Scientist: A tryptophan on one of the target's helices is the centerpiece of this site, with binder side chains gathered around its ring. The target is a ketopantoate reductase family protein from Phascolarctobacterium succinatutens, with this sequence: MEIKSVALLGAGAVGSYIIWGLSKLPDIRFGIIAEGSRAARFRDEGCSINNVTYHPQVWSPQEAKGVDLLIVALKYGALPGALASIREAVGPNTTVMSLMNGVDSEEIIAGAIDSKQILPALIKIASRHEGNGVRFNPEKTIGIVFGEAQAPFESERVLAIEALMRSADIHIRHTDCINEEIWCKFRLNVCN

The starting design is an 87-residue minibinder: GLIEVLRKLYRKSGNKLFAIFYAVATFYSESKGKLSDEEIVNKVYEVQKELGLVSKFLKKRIRQALHYIKKHDYVDLSGFENFLKNN

The two are predicted to dock like this:
Amino acid sequence: MEIKSVALLGAGAVGSYIIWGLSKLPDIRFGIIAEGSRAARFRDEGCSINNVTYHPQVWSPQEAKGVDLLIVALKYGALPGALASIREAVGPNTTVMSLMNGVDSEEIIAGAIDSKQILPALIKIASRHEGNGVRFNPEKTIGIVFGEAQAPFESERVLAIEALMRSADIHIRHTDCINEEIWCKFRLNVCN
Amino acid sequence: GLIEVLRKLYRKSGNKLFAIFYAVATFYSESKGKLSDEEIVNKVYEVQKELGLVSKFLKKRIRQALHYIKKHDYVDLSGFENFLKNN
């Protein structure tokens, strides 16, 4: 299995890490999903990340239809309103990976699509909005932790996503214990 | 009571895991070993239902939280109580 197309829904602080990495890859079809004034702003201004302006393709949900990988990195409150876009973009072979905090995003998305297409994940990144752009330190970014909830853990999609992200300098590792890692991150955030 | 604490935790955090974890830790701690895992799961399920937080994955998440709490013997809820004070 090889990931040849990626759509990103949510081009904010977390989503900028994905844009920063995947924009380097010449051999994949990559776009951000946006509509209306948000799409116009991305087309006019691009995405400023670490003082570099990126110009990813901007897609309607229909233009993203059937991508190999859909990454969801919306702000928490935006997800319910985006479910129609997710349903439109997801084809029968699409893997969906949420980088939003907590497990609520995974469950909300599972209300719109087949839960088997959802691959559990978390991200550890210190990114922030600064002026009109986003800032983060690539060298200090812990990155994505993801994996199958059940054996076999080294599935074709896990290995393909890991290889893609590494080729884009996106820090990533798969784990056999993704749900425990999600709860561990949750507990540490509450206690701090 | 418990329902009102769970409602505040969810409302202020925007994260169901706050309400799930707190409820599991509460019933686990109060049971003192007298409730089976499934009895705890069902009790937590019923309080989440009262909150309107039932989902396809709810029992799965409750079992995950219970496993985590038992593995780490986690019964100190002060972090959540401090969260409520500070938000």

How should we read the effects of changing it?

Colleague: Every structure and binding effect here comes from computation rather than measurement. Each candidate is made from the running best, initially the starting design, and compared with it.

Scientist: What does Lys16Leu do, in the binder's second helix?

Colleague: It underperforms in silico. Lys16 rests against the target's Asp104, and with leucine there is no reliable model of the complex. A positively charged side chain plausibly suits that acidic neighbor better than a hydrocarbon does.

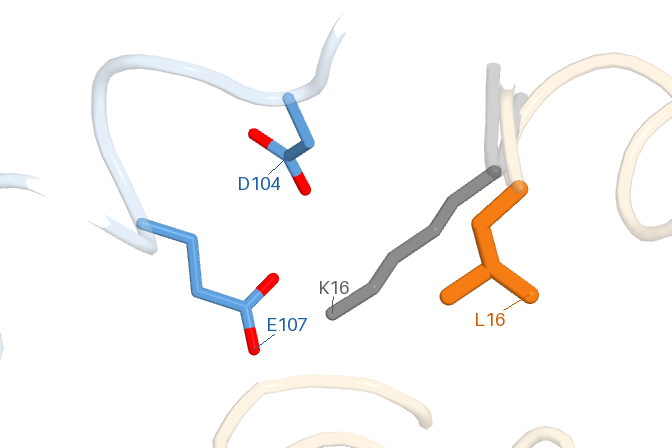
Lys16Leu beside target Asp104 and Glu107, with the old side chain gray, the new one orange and target residues blue. Here and below, any dashes link polar atoms that lie close in one sampled model; the text counts only contacts that most of the models share.

Scientist: And Phe18Tyr, in the same helix?

Colleague: Predicted binding is reduced. Phe18 lies against the target's Phe186 and Val190, whereas the tyrosine candidate cannot be placed with confidence. The added hydroxyl may be costly to bury on such a nonpolar patch.

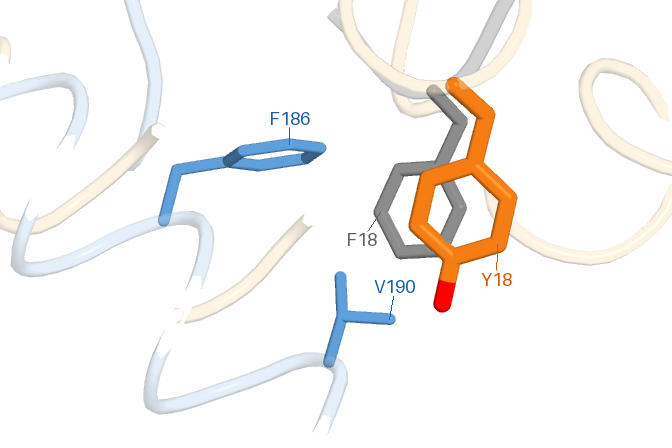
Phe18Tyr, laid onto the earlier design's pose, with target Phe186 and Val190.

Scientist: How does Lys56Ile fare, in a binder loop?

Colleague: The swap is computed to be unfavorable. Lys56 has no persistent contact with the target, and the isoleucine candidate has no dependable pose, so contacts don't explain this result. The starting design remains the running best.

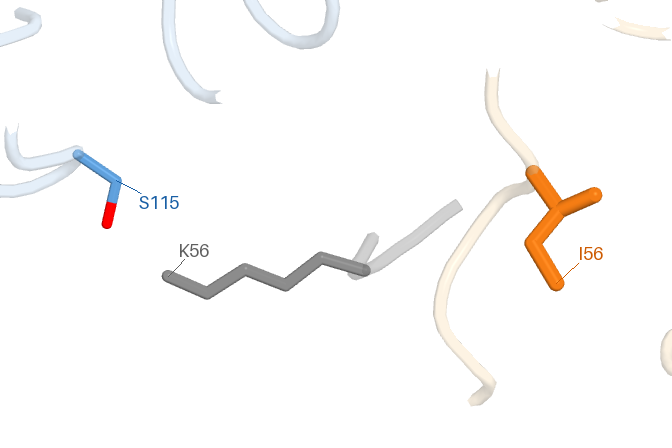
Lys56Ile, superimposed on the earlier design's pose, with target Ser115.

Scientist: What about Phe57Trp, in the binder's fourth helix?

Colleague: The modelled interface improves greatly. Phenylalanine sits against the target's Glu107 and Ala110. Tryptophan keeps both, reaches Glu106 and adds a backbone hydrogen bond to Glu107. Binder Lys56 also gains a backbone hydrogen bond to that glutamate, while binder Arg61 loses its salt bridge to it. Elsewhere, binder Phe21 meets target Arg187. The larger ring probably covers this stretch of target helix more fully, since even glutamates offer nonpolar stems to lean on. This candidate becomes the running best.

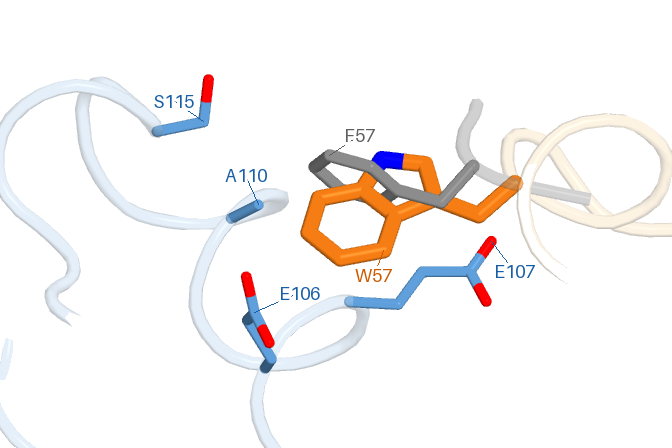
Phe57Trp with target Glu106, Glu107, Ala110 and Ser115.

Scientist: With Trp57 in place, what comes of Gly79Ile, in the binder's fifth helix?

Colleague: Predicted binding is sharply reduced. Glycine only grazes the target's Val190 and Cys191, and isoleucine settles against both. Binder Lys71 also gains packing against target Glu180. However, the salt bridge from binder Lys16 to target Glu107 disappears, as does the contact between binder Phe21 and target Arg187. Added bulk may shift the binder enough to disturb distant contacts.

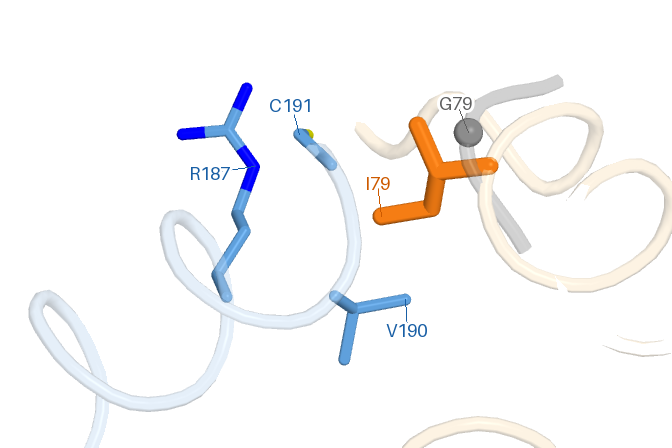
Gly79Ile with target Arg187, Val190 and Cys191.

Scientist: What happens with Ser55Thr, in the loop before the binder's fourth helix?

Colleague: It underperforms the running best in silico. Serine and threonine both hydrogen bond to the target's Glu107, so the contacts offer no explanation. The extra methyl group might suit the loop's shape less well.

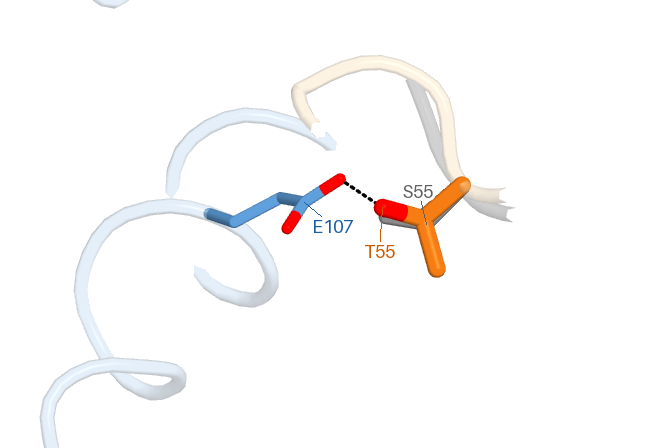
Ser55Thr with target Glu107.

Scientist: And Ile20Ala, back in the binder's second helix?

Colleague: The modelled interface deteriorates badly. Ile20 just brushes Trp183, the target's central tryptophan, and alanine makes no lasting contact. Although binder Lys71 gains packing against target Glu180, binder Lys16 loses both its contact with target Asp104 and its salt bridge to Glu107, and binder Leu17 leaves target Phe186. Isoleucine may therefore help to hold its neighbors in position.

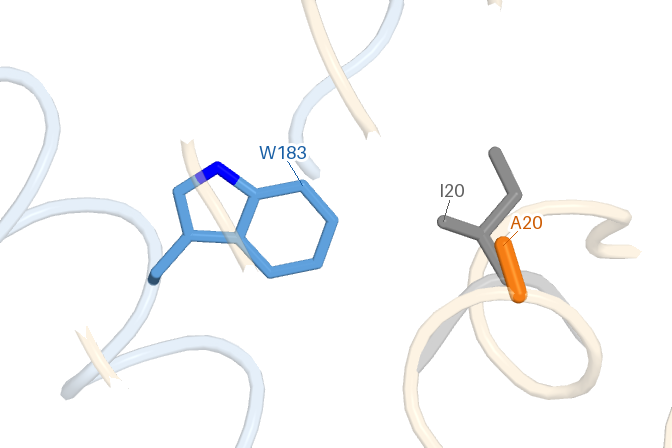
Ile20Ala with target Trp183.

Scientist: How does Trp57Lys compare, in the binder's fourth helix?

Colleague: It is computed to be strongly unfavorable. Tryptophan covers the target's Glu106, Glu107 and Ala110, while lysine leaves the binder's placement uncertain. A positive charge looks like a natural partner for glutamates, but apparently it cannot replace the broad ring.

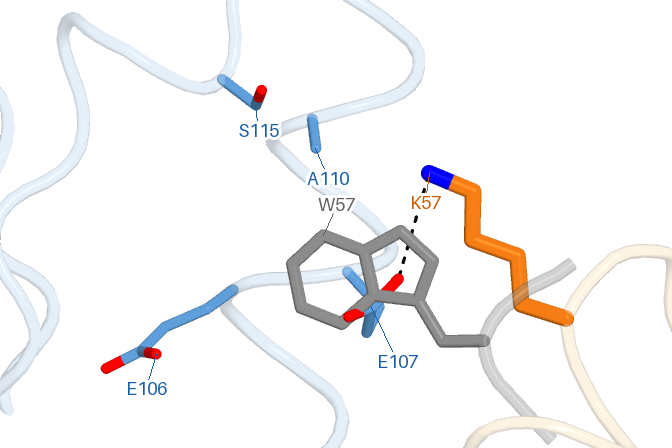
Trp57Lys with target Glu106, Glu107, Ala110 and Ser115.

Scientist: And Trp57Leu at the same position?

Colleague: This candidate also underperforms by a wide margin in silico, again without a trustworthy pose. Leucine is hydrophobic, but smaller and not flat. Taken with phenylalanine and lysine, it suggests that this patch favors a large aromatic surface. Trp57 stays.

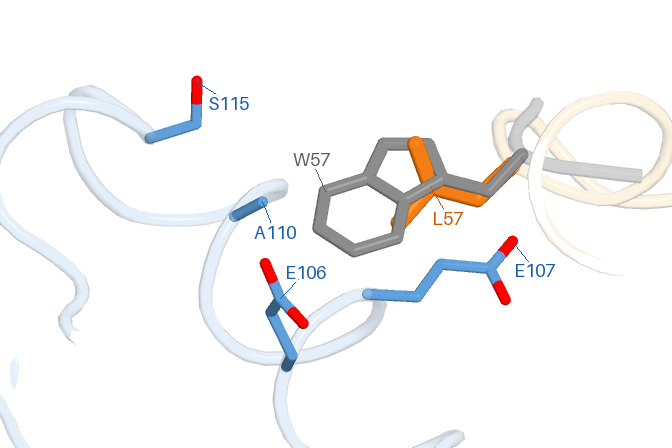
Trp57Leu with target Glu106, Glu107, Ala110 and Ser115.

Scientist: What does Phe18Leu do in the binder's second helix?

Colleague: Predicted binding is greatly reduced. Leucine still touches the target's Phe186 and Val190, but the surrounding contacts rearrange. Binder Phe21 and Phe80 both come away from target Phe186. Binder Tyr68 gives up its packing against target Arg187, which Phe80 now meets, and binder Tyr68 and Lys71 lean on target Glu180. Since tyrosine also falls short, phenylalanine's plain ring seems the best shape of the three for organizing this aromatic cluster.

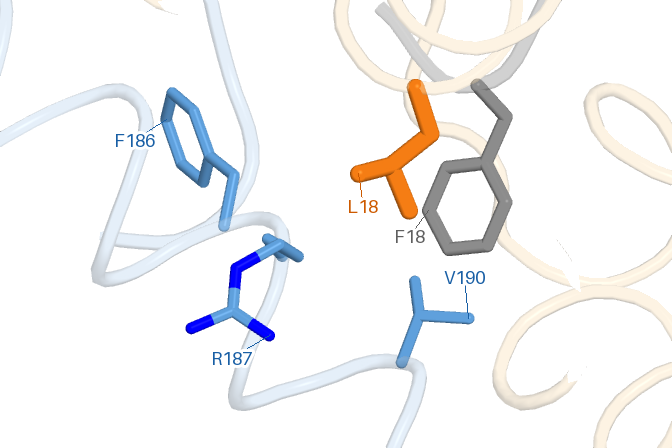
Phe18Leu with target Phe186, Arg187 and Val190.

Scientist: What about Tyr74Leu, in the loop after the binder's fourth helix?

Colleague: The modelled interface deteriorates markedly. Tyr74 lies against the target's Arg187, whereas leucine finds no consistent partner. Binder Tyr68 also loses its hydrogen bond to that arginine, though binder Lys71 gains packing against target Glu180. Aromatic rings pair well with arginine's flat, charged end, so Tyr74 may steady it for Tyr68.

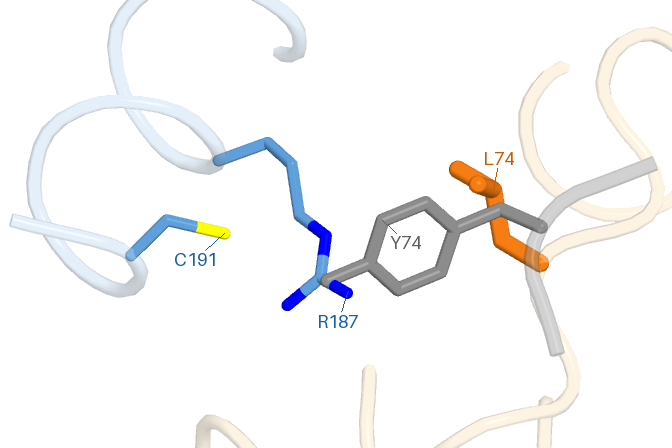
Tyr74Leu with target Arg187 and Cys191.

Scientist: How does Leu17Gly fare, in the binder's second helix?

Colleague: It outperforms the running best in silico. Leucine presses against the target's Trp183 and Phe186, while glycine only skims those residues and Val103. Binder Lys16 loses its salt bridge to target Glu107, and binder Arg61 loses contact with Trp183. These losses don't explain the gain, and glycine usually destabilizes helices. Removing the side chain might relieve crowding, but that is conjecture. Gly17 is carried forward with Trp57.

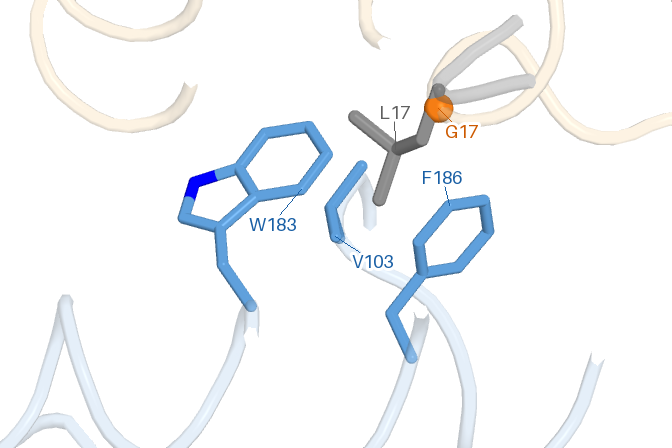
Leu17Gly with target Val103, Trp183 and Phe186.

Scientist: On that background, what does Gly79Phe do in the binder's fifth helix?

Colleague: The swap is computed to be highly unfavorable. Where glycine lightly touches the target's Val190 and Cys191, phenylalanine lies against Leu188 and Asn189. Binder Arg61 regains target Trp183 and binder Tyr68 meets target Glu180, but binder Phe21 loses target Arg187, just as it does with isoleucine here. Both results suggest that a bulky side chain at this position disturbs how the binder sits.

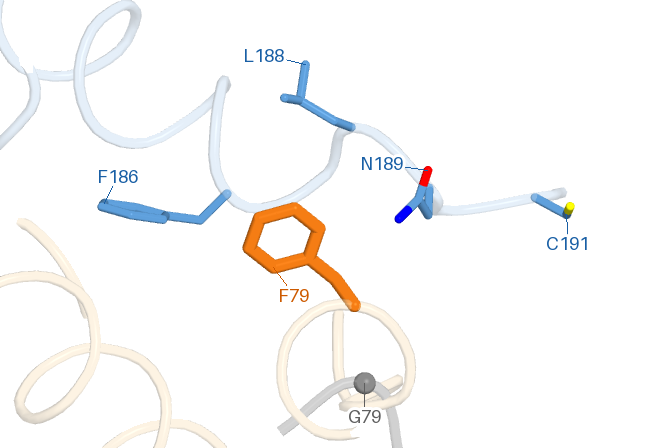
Gly79Phe with target Phe186, Leu188, Asn189 and Cys191.

Scientist: And Ile20Glu, in the binder's second helix?

Colleague: Predicted binding is reduced. In the running best, Ile20 now rests on the target's Trp183, while glutamate makes only glancing contact with it and Val103. Binder Lys16 trades packing against target Asp104 for a salt bridge. Binder Arg61 moves its salt bridge from target Glu106 to Glu107, and touches Val103 instead of hydrogen bonding to its backbone. Together with the alanine result, this suggests that a sizeable nonpolar side chain belongs beside the target's tryptophan.

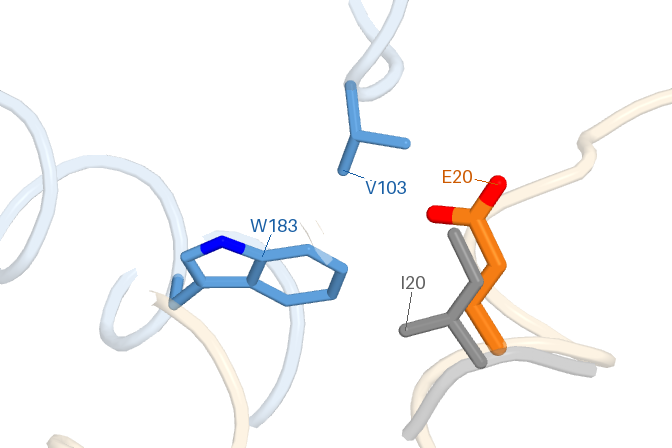
Ile20Glu with target Val103 and Trp183.

Scientist: What comes of Ala65Phe, in the binder's fourth helix?

Colleague: It underperforms severely in silico. Alanine's methyl group sits directly against the target's Trp183, and with phenylalanine no convincing arrangement of the complex emerges. There is probably too little room for a ring.

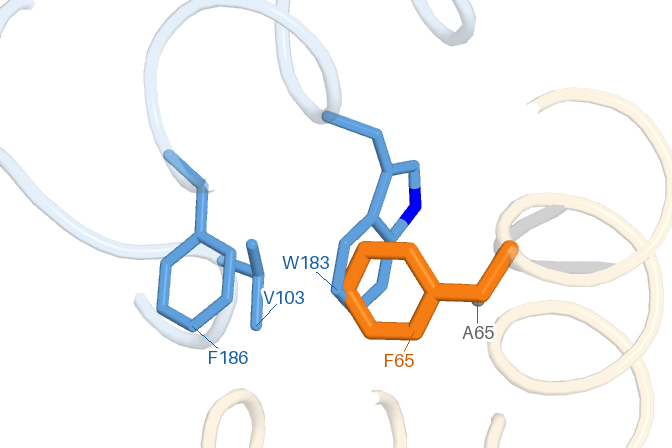
Ala65Phe, laid onto the earlier design's pose, with target Val103, Trp183 and Phe186.

Scientist: What about Asn15Ser, in the loop leading into the binder's second helix?

Colleague: Predicted binding is improved. Asparagine only brushes the target's Gly102, Val103, Asp104 and Phe186, whereas serine hydrogen bonds to Asp104. Binder Lys16 exchanges its packing against that aspartate for a backbone hydrogen bond, and binder Gly17 forms one too. Binder Arg61 also returns to target Trp183. The shorter side chain may let the aspartate approach the start of the helix, where free backbone NH groups welcome a negative charge. Ser15 joins the running best.

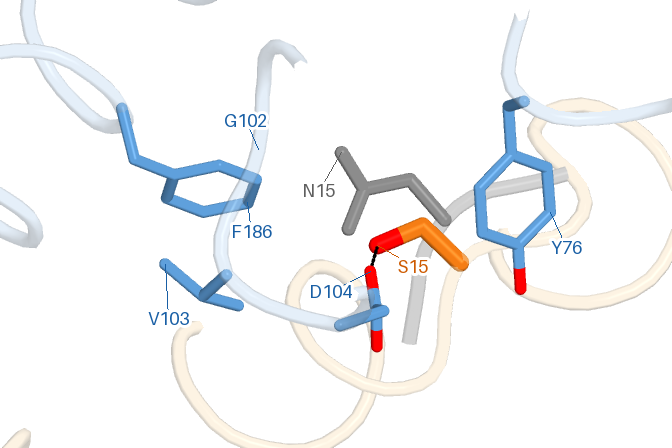
Asn15Ser with target Tyr76, Gly102, Val103, Asp104 and Phe186.

Scientist: Which design comes out best overall?

Colleague: The one combining Asn15Ser, Leu17Gly and Phe57Trp. It far outperforms the starting design in silico, and its interface is predicted with confidence. Its sequence is: GLIEVLRKLYRKSGSKGFAIFYAVATFYSESKGKLSDEEIVNKVYEVQKELGLVSKWLKKRIRQALHYIKKHDYVDLSGFENFLKNN

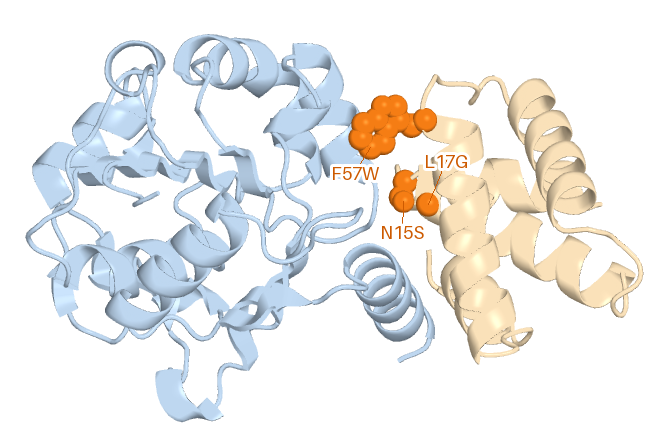
The whole final complex, with the target pale blue, the binder pale orange and the side chains that differ from the start as orange spheres.

Scientist: So what does this target want from a binder?

Colleague: The predictions favor a close fit around the target's Trp183, supplied by binder Ile20, Phe21, Arg61, Gln64, Ala65 and Tyr68. Position 20 does best with a substantial nonpolar side chain and position 65 with a small one. Binder Phe18 and Phe80 cover the target's Phe186 and Val190, while the rings of binder Phe21, Tyr68 and Tyr74 meet target Arg187. The largest computed gain comes from tryptophan at binder position 57, which ends up spanning target Glu106, Glu107, Ala110 and Ser115.

Around that core, the models favor well-placed polar partners for the target's acidic residues. Binder Ser15 and the backbone of Lys16 and Gly17 engage target Asp104. Binder Ser55 pairs with target Glu107, binder Arg61 with target Glu106, and binder Lys71 and His72 with target Glu180. The roles of residues that are never swapped rest on modelled contacts alone.

In the binder, the predictions prefer glycine to leucine at 17, serine to threonine at 55, and lysine to the hydrophobic replacements tried at 16 and 56. They argue against bulk at 65 or 79, a small or acidic residue at 20, an added hydroxyl at 18, and giving up the aromatic rings at 18, 57 or 74.